# Reading a minibinder's interface with a VapC45 PIN-like domain

The target, a VapC45 PIN-like domain-containing protein from Flavobacteriaceae: MMKIYIDSNYPRPVLKILEDVHNLQKQKKYEIERWEDNEINENDLKDSIFLVVDFQKKGISIPIIKQSEEGYKTIVCRVMDEKIDRFEFAMTVLRVWPHIIEKSDSKDKLFSFNYGGKKLRGVKIKNE

The starting 63-residue minibinder: MSEEEDRYLYESFRIIKDNVARRPGLSAEEKNDLIVEYAERYKPYGKRGEMDEIDRLLEEEAQ

In silico complex, binder last:
Amino acid sequence: MMKIYIDSNYPRPVLKILEDVHNLQKQKKYEIERWEDNEINENDLKDSIFLVVDFQKKGISIPIIKQSEEGYKTIVCRVMDEKIDRFEFAMTVLRVWPHIIEKSDSKDKLFSFNYGGKKLRGVKIKNE
Amino acid sequence: MSEEEDRYLYESFRIIKDNVARRPGLSAEEKNDLIVEYAERYKPYGKRGEMDEIDRLLEEEAQ
Repeated sequence: MMKIYIDSNYPRPVLKILEDVHNLQKQKKYEIERWEDNEINENDLKDSIFLVVDFQKKGISIPIIKQSEEGYKTIVCRVMDEKIDRFEFAMTVLRVWPHIIEKSDSKDKLFSFNYGGKKLRGVKIKNE
Repeated sequence: MSEEEDRYLYESFRIIKDNVARRPGLSAEEKNDLIVEYAERYKPYGKRGEMDEIDRLLEEEAQ
């Protein structure tokens, strides 16, 4: 079973909305879980996707980069706006959702998209 | 406060999703695009909790 772990910074209804929309699609079935509510099964590492939020204005926060370097496929919603609209947040994730699912098979471990945007991009990490 | 906002958020998307799911001949991608389009269009109604109005407007769109 492929799992998608959602960061506690995502509005709580987003998980249910994503499940409802995902069930309308003929795609690989995923189990969506909120991170804070569950321990991660170490056997799920290879097949898991982690949806996180980053509020850092410049670059991606170091803890998120380290998570991806440890092998956790991580997809970062970058929030550069001073104010977040929960409806826009949900719409952003839905716009990007097909791209997120497409990247589940990629060997790359870090991707990002912007709050309010629609494009998912790979992130190049320099080893330091 | 935020609990009410979360309820409005979920309910408005659910109403839109249910309407789009009933429409014949749409691919999964088309359904997702349409759900987002309607969510953007009816966002003010969703934020005010006007769920009956969203439902009515969506039925007009379907005709």

The site is largely helical. Nonpolar target residues, including Ile17, Phe87, Met91 and Leu94, lie among charged ones such as Asp20, Asp85, Arg86 and Arg95, and the binder covers them with its first two helices. All structures and outcomes here are computed, with no experiment behind them. Each variant is compared with the parent sequence, the best design so far.

## 1. E40T

Does E40T make a better or a worse binder?

Prediction: A far worse one. Glu40, in helix 2, packs against target Met91 and forms a salt bridge with Arg95. Short, neutral threonine does neither, and the binder's Lys47 also loses target Asp85 and Phe87. Reach and charge probably both matter.

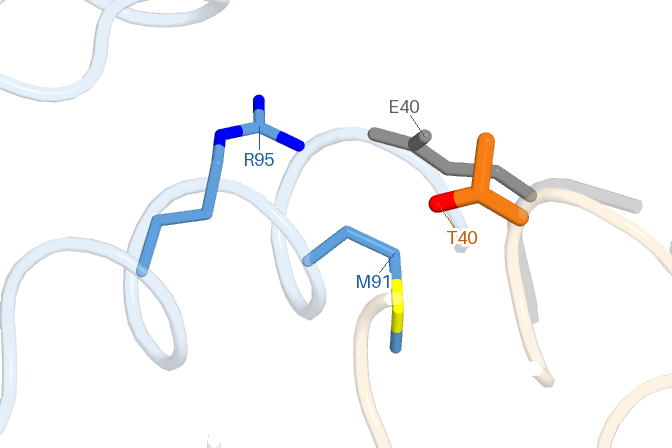
E40T beside target Met91 and Arg95, with the old side chain gray, the new one orange and target residues blue. The close-ups each come from a single predicted structure, whose polar contacts are dashed; the text goes by what most predictions agree on, which may be fewer bonds.

## 2. L9F

In what direction, if any, does L9F move binding?

Prediction: Sharply downward. In helix 1, phenylalanine keeps leucine's contacts with target Pro13, Ile17 and Phe87 and trades Arg86 for Ala90. Binder Ile35 and Lys47 lose their partners, suggesting that the ring disturbs the fit of helix 2.

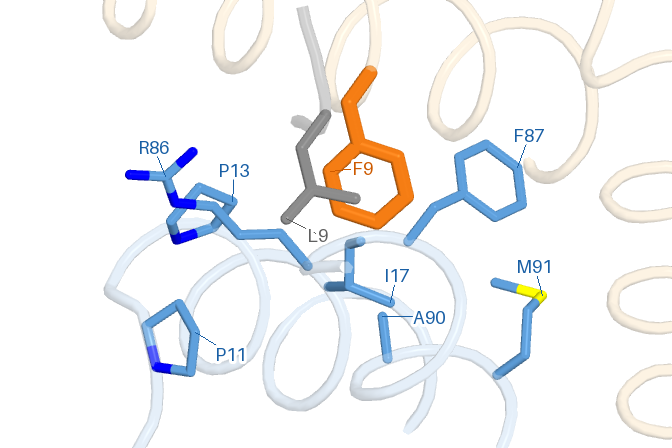
L9F among target Pro13, Ile17, Arg86, Phe87 and Ala90.

## 3. G46A

What would you expect from G46A?

Prediction: Stronger binding. Gly46 only grazes target Phe87, whereas alanine's methyl group packs against it. Alanine also favors helices, and these benefits seem to outweigh binder Phe13 losing target Met91. G46A joins the parent sequence.

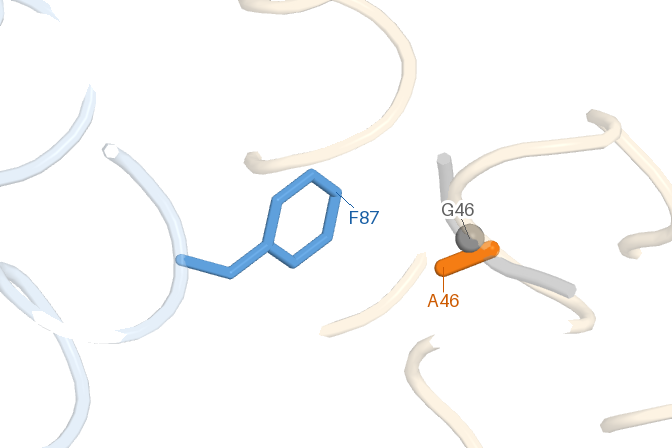
G46A next to target Phe87.

## 4. V36M+A62D

Is the binder better or worse with V36M+A62D?

Prediction: Worse. Met36 keeps valine's contacts with target Leu94 and Arg95 and adds Met91, but binder Glu40 loses Met91 and sits near the like-charged target Glu88. Position 62, in helix 3, has no lasting contact either way. Neither replacement can be blamed alone.

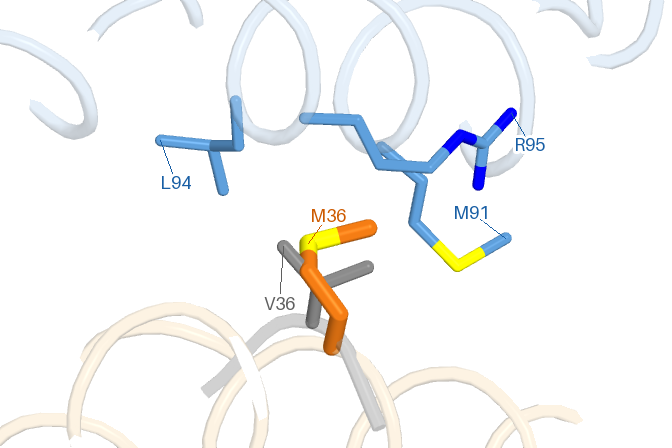
V36M with target Met91, Leu94 and Arg95.

## 5. N32H

Which way, if any, does N32H shift binding?

Prediction: Steeply downward. Asn32, in helix 2, hydrogen-bonds to the backbone of target Leu94. With the larger histidine in this parent sequence, no reliable bound arrangement emerges, so there are no new contacts to explain the drop.

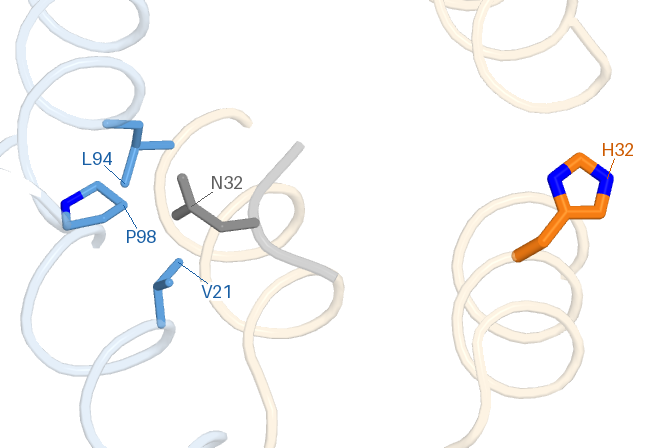
N32H laid onto the earlier pose, near target Val21, Leu94 and Pro98.

## 6. N32H+V36M

What should we expect from N32H+V36M?

Prediction: Much weaker binding. Both positions normally touch target Leu94, and the variant's placement is again uncertain. Methionine does not rescue His32 here.

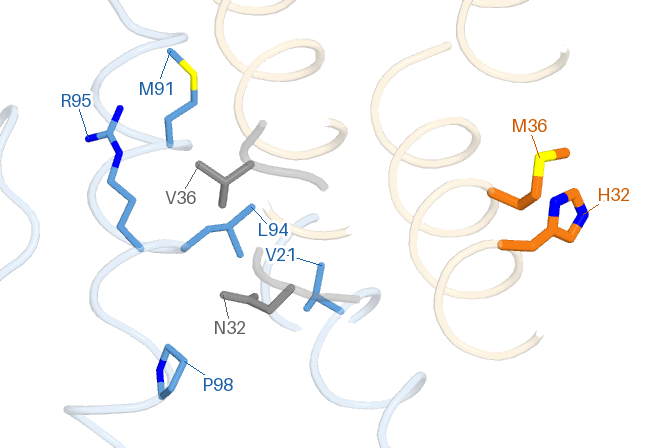
N32H+V36M laid onto the earlier pose, near target Met91, Leu94, Arg95 and Pro98.

## 7. Y8L+N32H

Would you judge Y8L+N32H better or worse?

Prediction: Far worse. Tyr8, in helix 1, only brushes target Phe87. The variant cannot be placed with confidence, but neither can N32H alone, so we learn little about leucine.

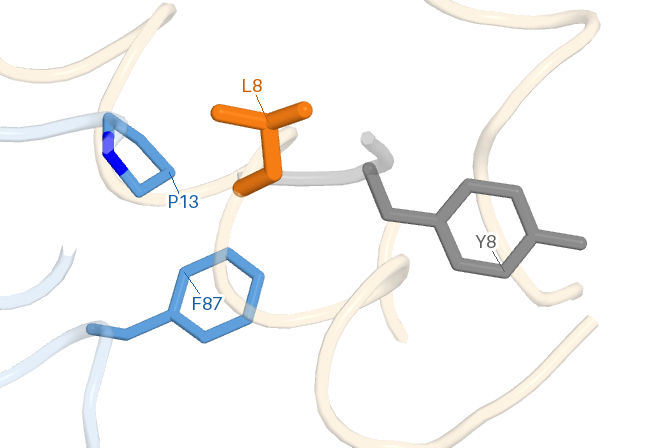
Y8L laid onto the earlier pose, near target Pro13 and Phe87.

## 8. K31R

Where does K31R take binding?

Prediction: It stays about level. Lys31 has no lasting target contact, and arginine, with the same charge, just skims target Leu24 and Gln25. Extra packing elsewhere brings no clear gain, and the parent sequence keeps lysine.

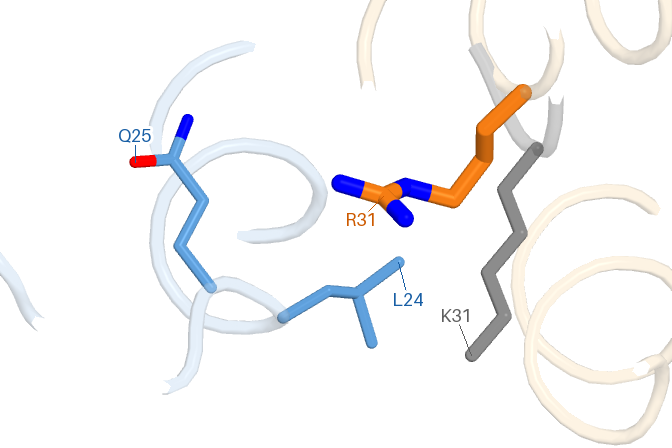
K31R near target Leu24 and Gln25.

## 9. Y10R+F13Y

What do you anticipate for Y10R+F13Y?

Prediction: Much weaker binding. Tyr10 packs on target Lys16 and Ile17 and hydrogen-bonds to Asp20, while arginine touches only Pro13. Tyr13 leaves target Ala90 and Leu94, reaching Asp20 and hydrogen-bonding to the Ile17 backbone. Binder Asn32 also loses its hydrogen bond. Either replacement could be responsible.

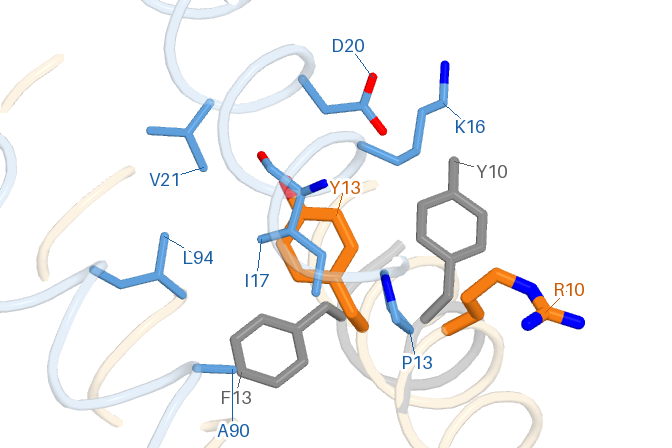
Y10R+F13Y with target Pro13, Lys16, Ile17, Asp20, Ala90 and Leu94.

## 10. F13A

Does F13A help or hurt the binder?

Prediction: It hurts greatly. Phe13 spans target Ile17, Ala90 and Leu94, and with alanine no dependable complex appears. Removing the ring probably leaves a hole in the nonpolar center.

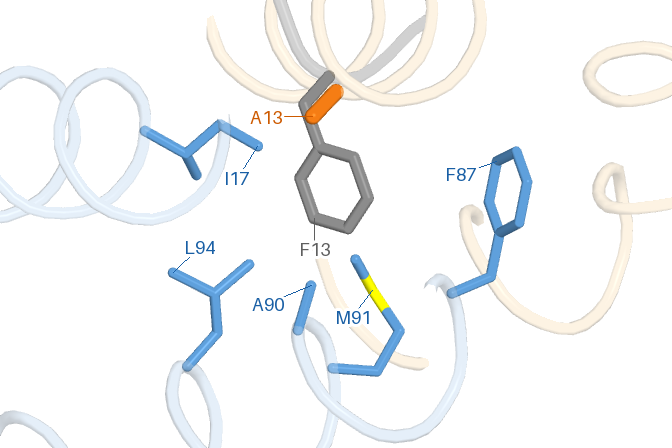
F13A facing target Ile17, Ala90 and Leu94.

## 11. A39F

In what direction does A39F move binding?

Prediction: Hardly any. Ala39 touches target Met91, and phenylalanine adds Phe87, Ala90 and Leu94. Binder Phe13, however, gives up Ala90 for Asp20 and Val21, so the new ring may mostly redistribute packing. Alanine stays.

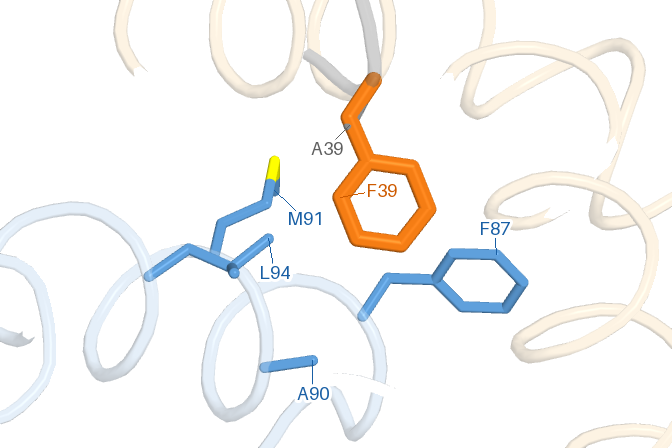
A39F among target Phe87, Ala90, Met91 and Leu94.

## 12. E5M+F13Y

What would you expect of E5M+F13Y?

Prediction: Weaker binding. Met5 removes a negative charge near target Asp85 but scarcely touches Arg86 and Phe87. Tyr13 keeps target Ile17 and Leu94 and loses Ala90. Both Tyr13 variants lose binder Asn32's hydrogen bond, which casts suspicion on the hydroxyl, though neither isolates it.

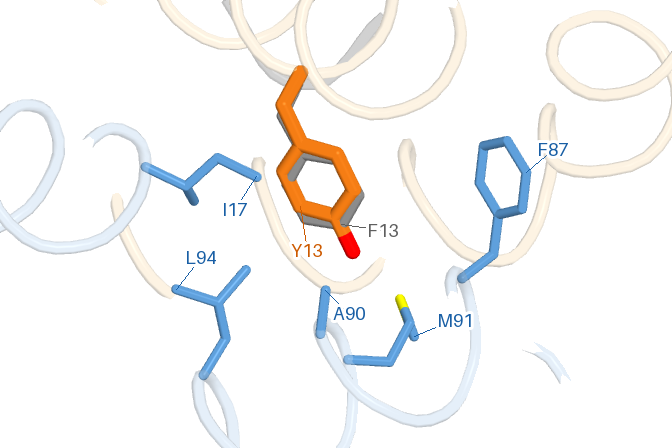
F13Y near target Ile17, Ala90 and Leu94.

## 13. N32H+K43A

Does N32H+K43A give a better or a worse binder?

Prediction: A better one. His32 keeps the hydrogen bond to the target Leu94 backbone, adds one to Gln25 and packs on Leu94 and Pro98. Ala43 gives up lysine's salt bridge with target Asp85 but still touches Phe87.

Since N32H alone fares so badly, its effect evidently depends on position 43. Perhaps the smaller side chain lets helix 2 settle differently, but K43A is never tried alone. Both replacements enter the parent sequence.

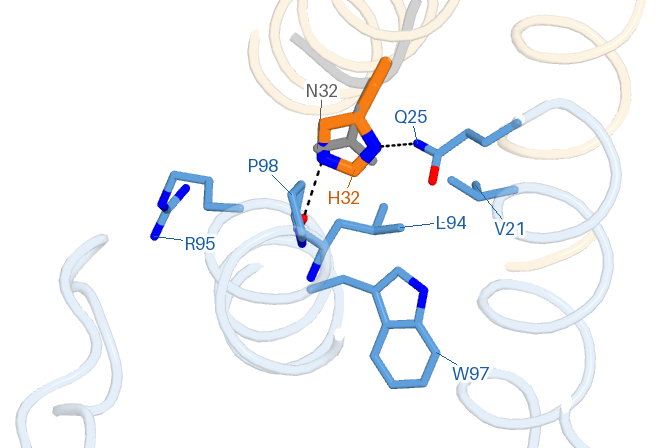
N32H with target Gln25, Leu94 and Pro98.

## 14. A39L

Which way does A39L push binding?

Prediction: Upward. Leucine packs on target Met91, as alanine does, and may fill the space more fully. Binder Asp6 gains packing on target Arg86 while Phe13 loses Leu94, so the contacts do not settle the reason. Leu39 is carried forward.

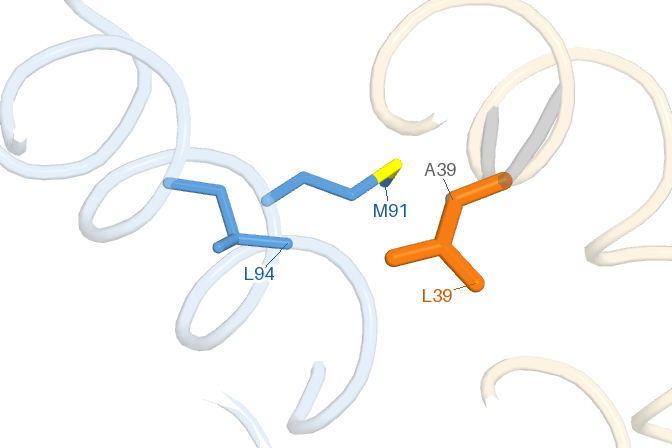
A39L beside target Met91 and Leu94.

## 15. N19F

What should N19F do?

Prediction: Leave binding roughly unchanged. Neither side chain at this helix 1 position holds a target contact. Binder His32 loses its bond to target Gln25 without evident cost, and Asn19 stays.

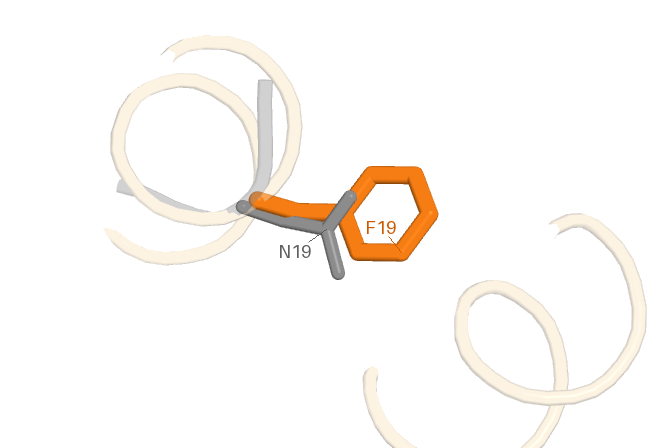
N19F, with no target residue close enough to draw.

## 16. S12F

Is the binder better or worse for S12F?

Prediction: Neither; it stays comparable. Phenylalanine packs on target Phe87, which serine only grazes, and binder Tyr8 joins it. Binder Glu5 leaves Phe87 and Ser2 leaves Arg86, so gains may offset losses. Serine is retained.

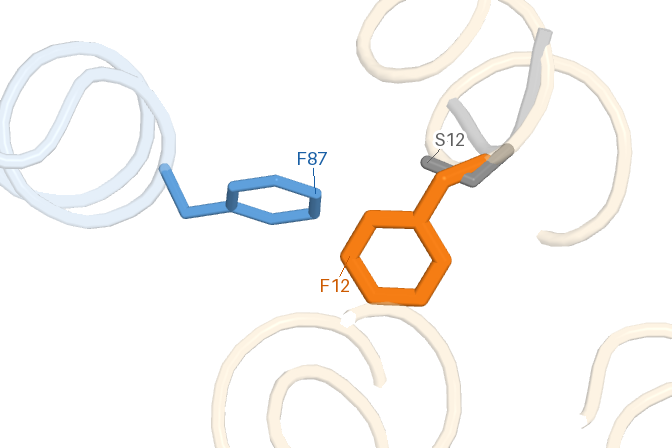
S12F next to target Phe87.

## 17. A43P

In what direction does A43P send binding?

Prediction: Far downward. Proline still touches target Phe87, but the binder shifts, and its Ser2 and Glu5 lose their contacts. Proline cannot donate a backbone hydrogen bond and probably distorts helix 2.

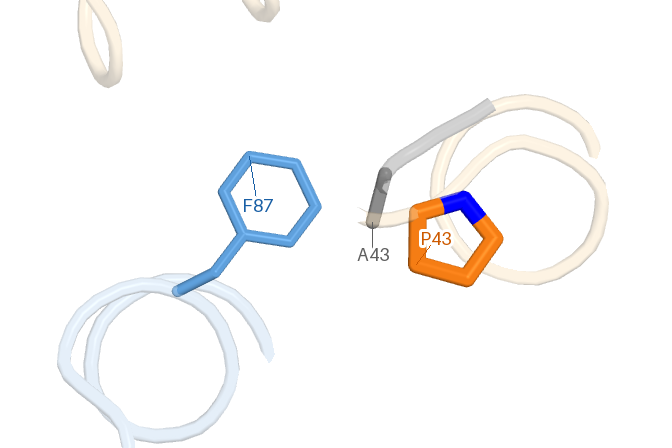
A43P beside target Phe87.

## 18. E3D

What do you expect from E3D?

Prediction: Much the same binding. This helix 1 replacement shortens the side chain and keeps its charge, and neither form engages the target steadily. Binder Ser2 loses target Arg86 with little consequence. Glu3 stays.

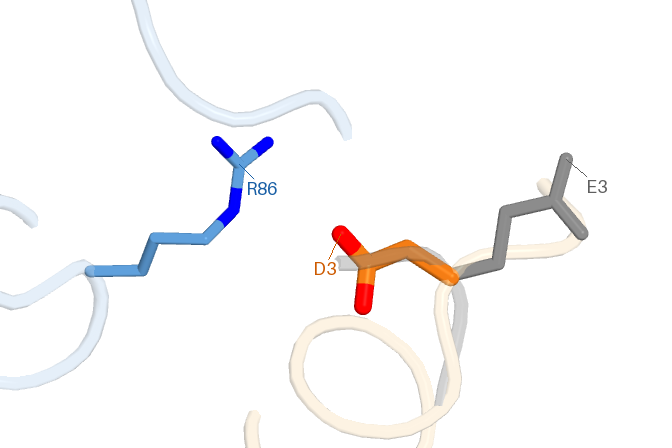
E3D near target Arg86.

## 19. L39F

Does L39F leave a better or a worse binder?

Prediction: A comparable one. The ring again extends beyond target Met91 to Phe87, Ala90 and Leu94, while binder His32 loses its bond to target Gln25. As in variant 11, broader contact brings no clear advantage, and leucine remains.

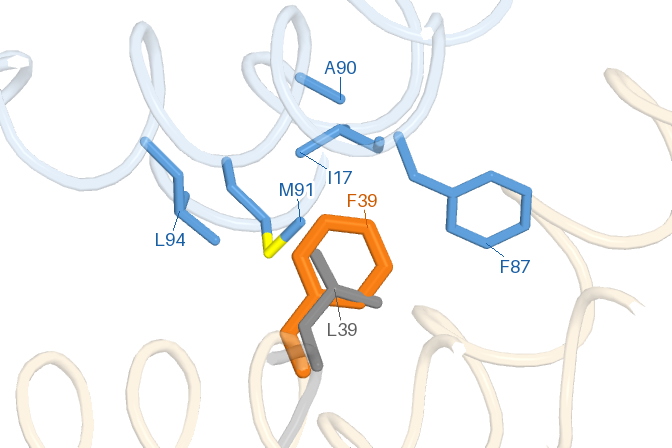
L39F among target Phe87, Ala90, Met91 and Leu94.

## What the target wants

The best design is variant 14, carrying N32H+A39L+K43A+G46A. It has a confidently modelled interface and is predicted to bind far better than the start.

Its sequence: MSEEEDRYLYESFRIIKDNVARRPGLSAEEKHDLIVEYLERYAPYAKRGEMDEIDRLLEEEAQ

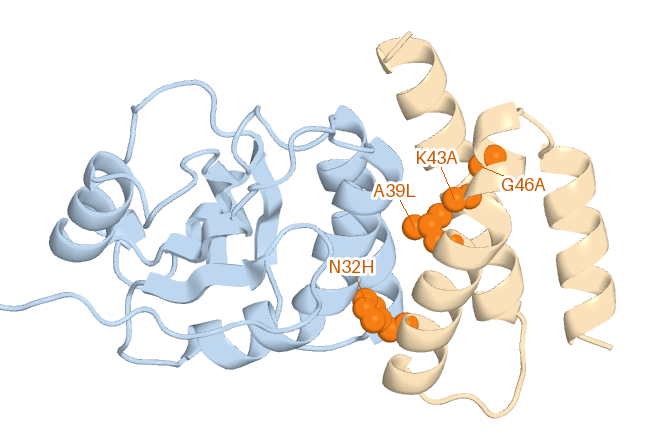
The final complex, with the target pale blue, the binder pale orange and side chains that differ from the start as orange spheres.

On helix 1, the predictions favor leucine at 9, near target Pro13 and Phe87, and phenylalanine at 13, against Ile17. Binder Tyr10 and Asp6 supply polar links to target Asp20 and Arg86, though neither is tested alone.

On helix 2, they favor a sizable nonpolar residue at 39 against target Met91, with leucine sufficient, and small, helix-friendly alanines at 43 and 46 against Phe87. Glu40 should keep its reach and charge for target Arg95, and Lys47 remains paired with Asp85. Histidine at 32 suits the target's Leu94 backbone and Pro98, but is favored only alongside Ala43.

The predictions discourage phenylalanine at 9, alanine at 13, threonine at 40, proline at 43 and, less certainly, tyrosine at 13. The replacements tried at 3, 12, 19 and 31, on or beyond the rim, offer no clear predicted gain.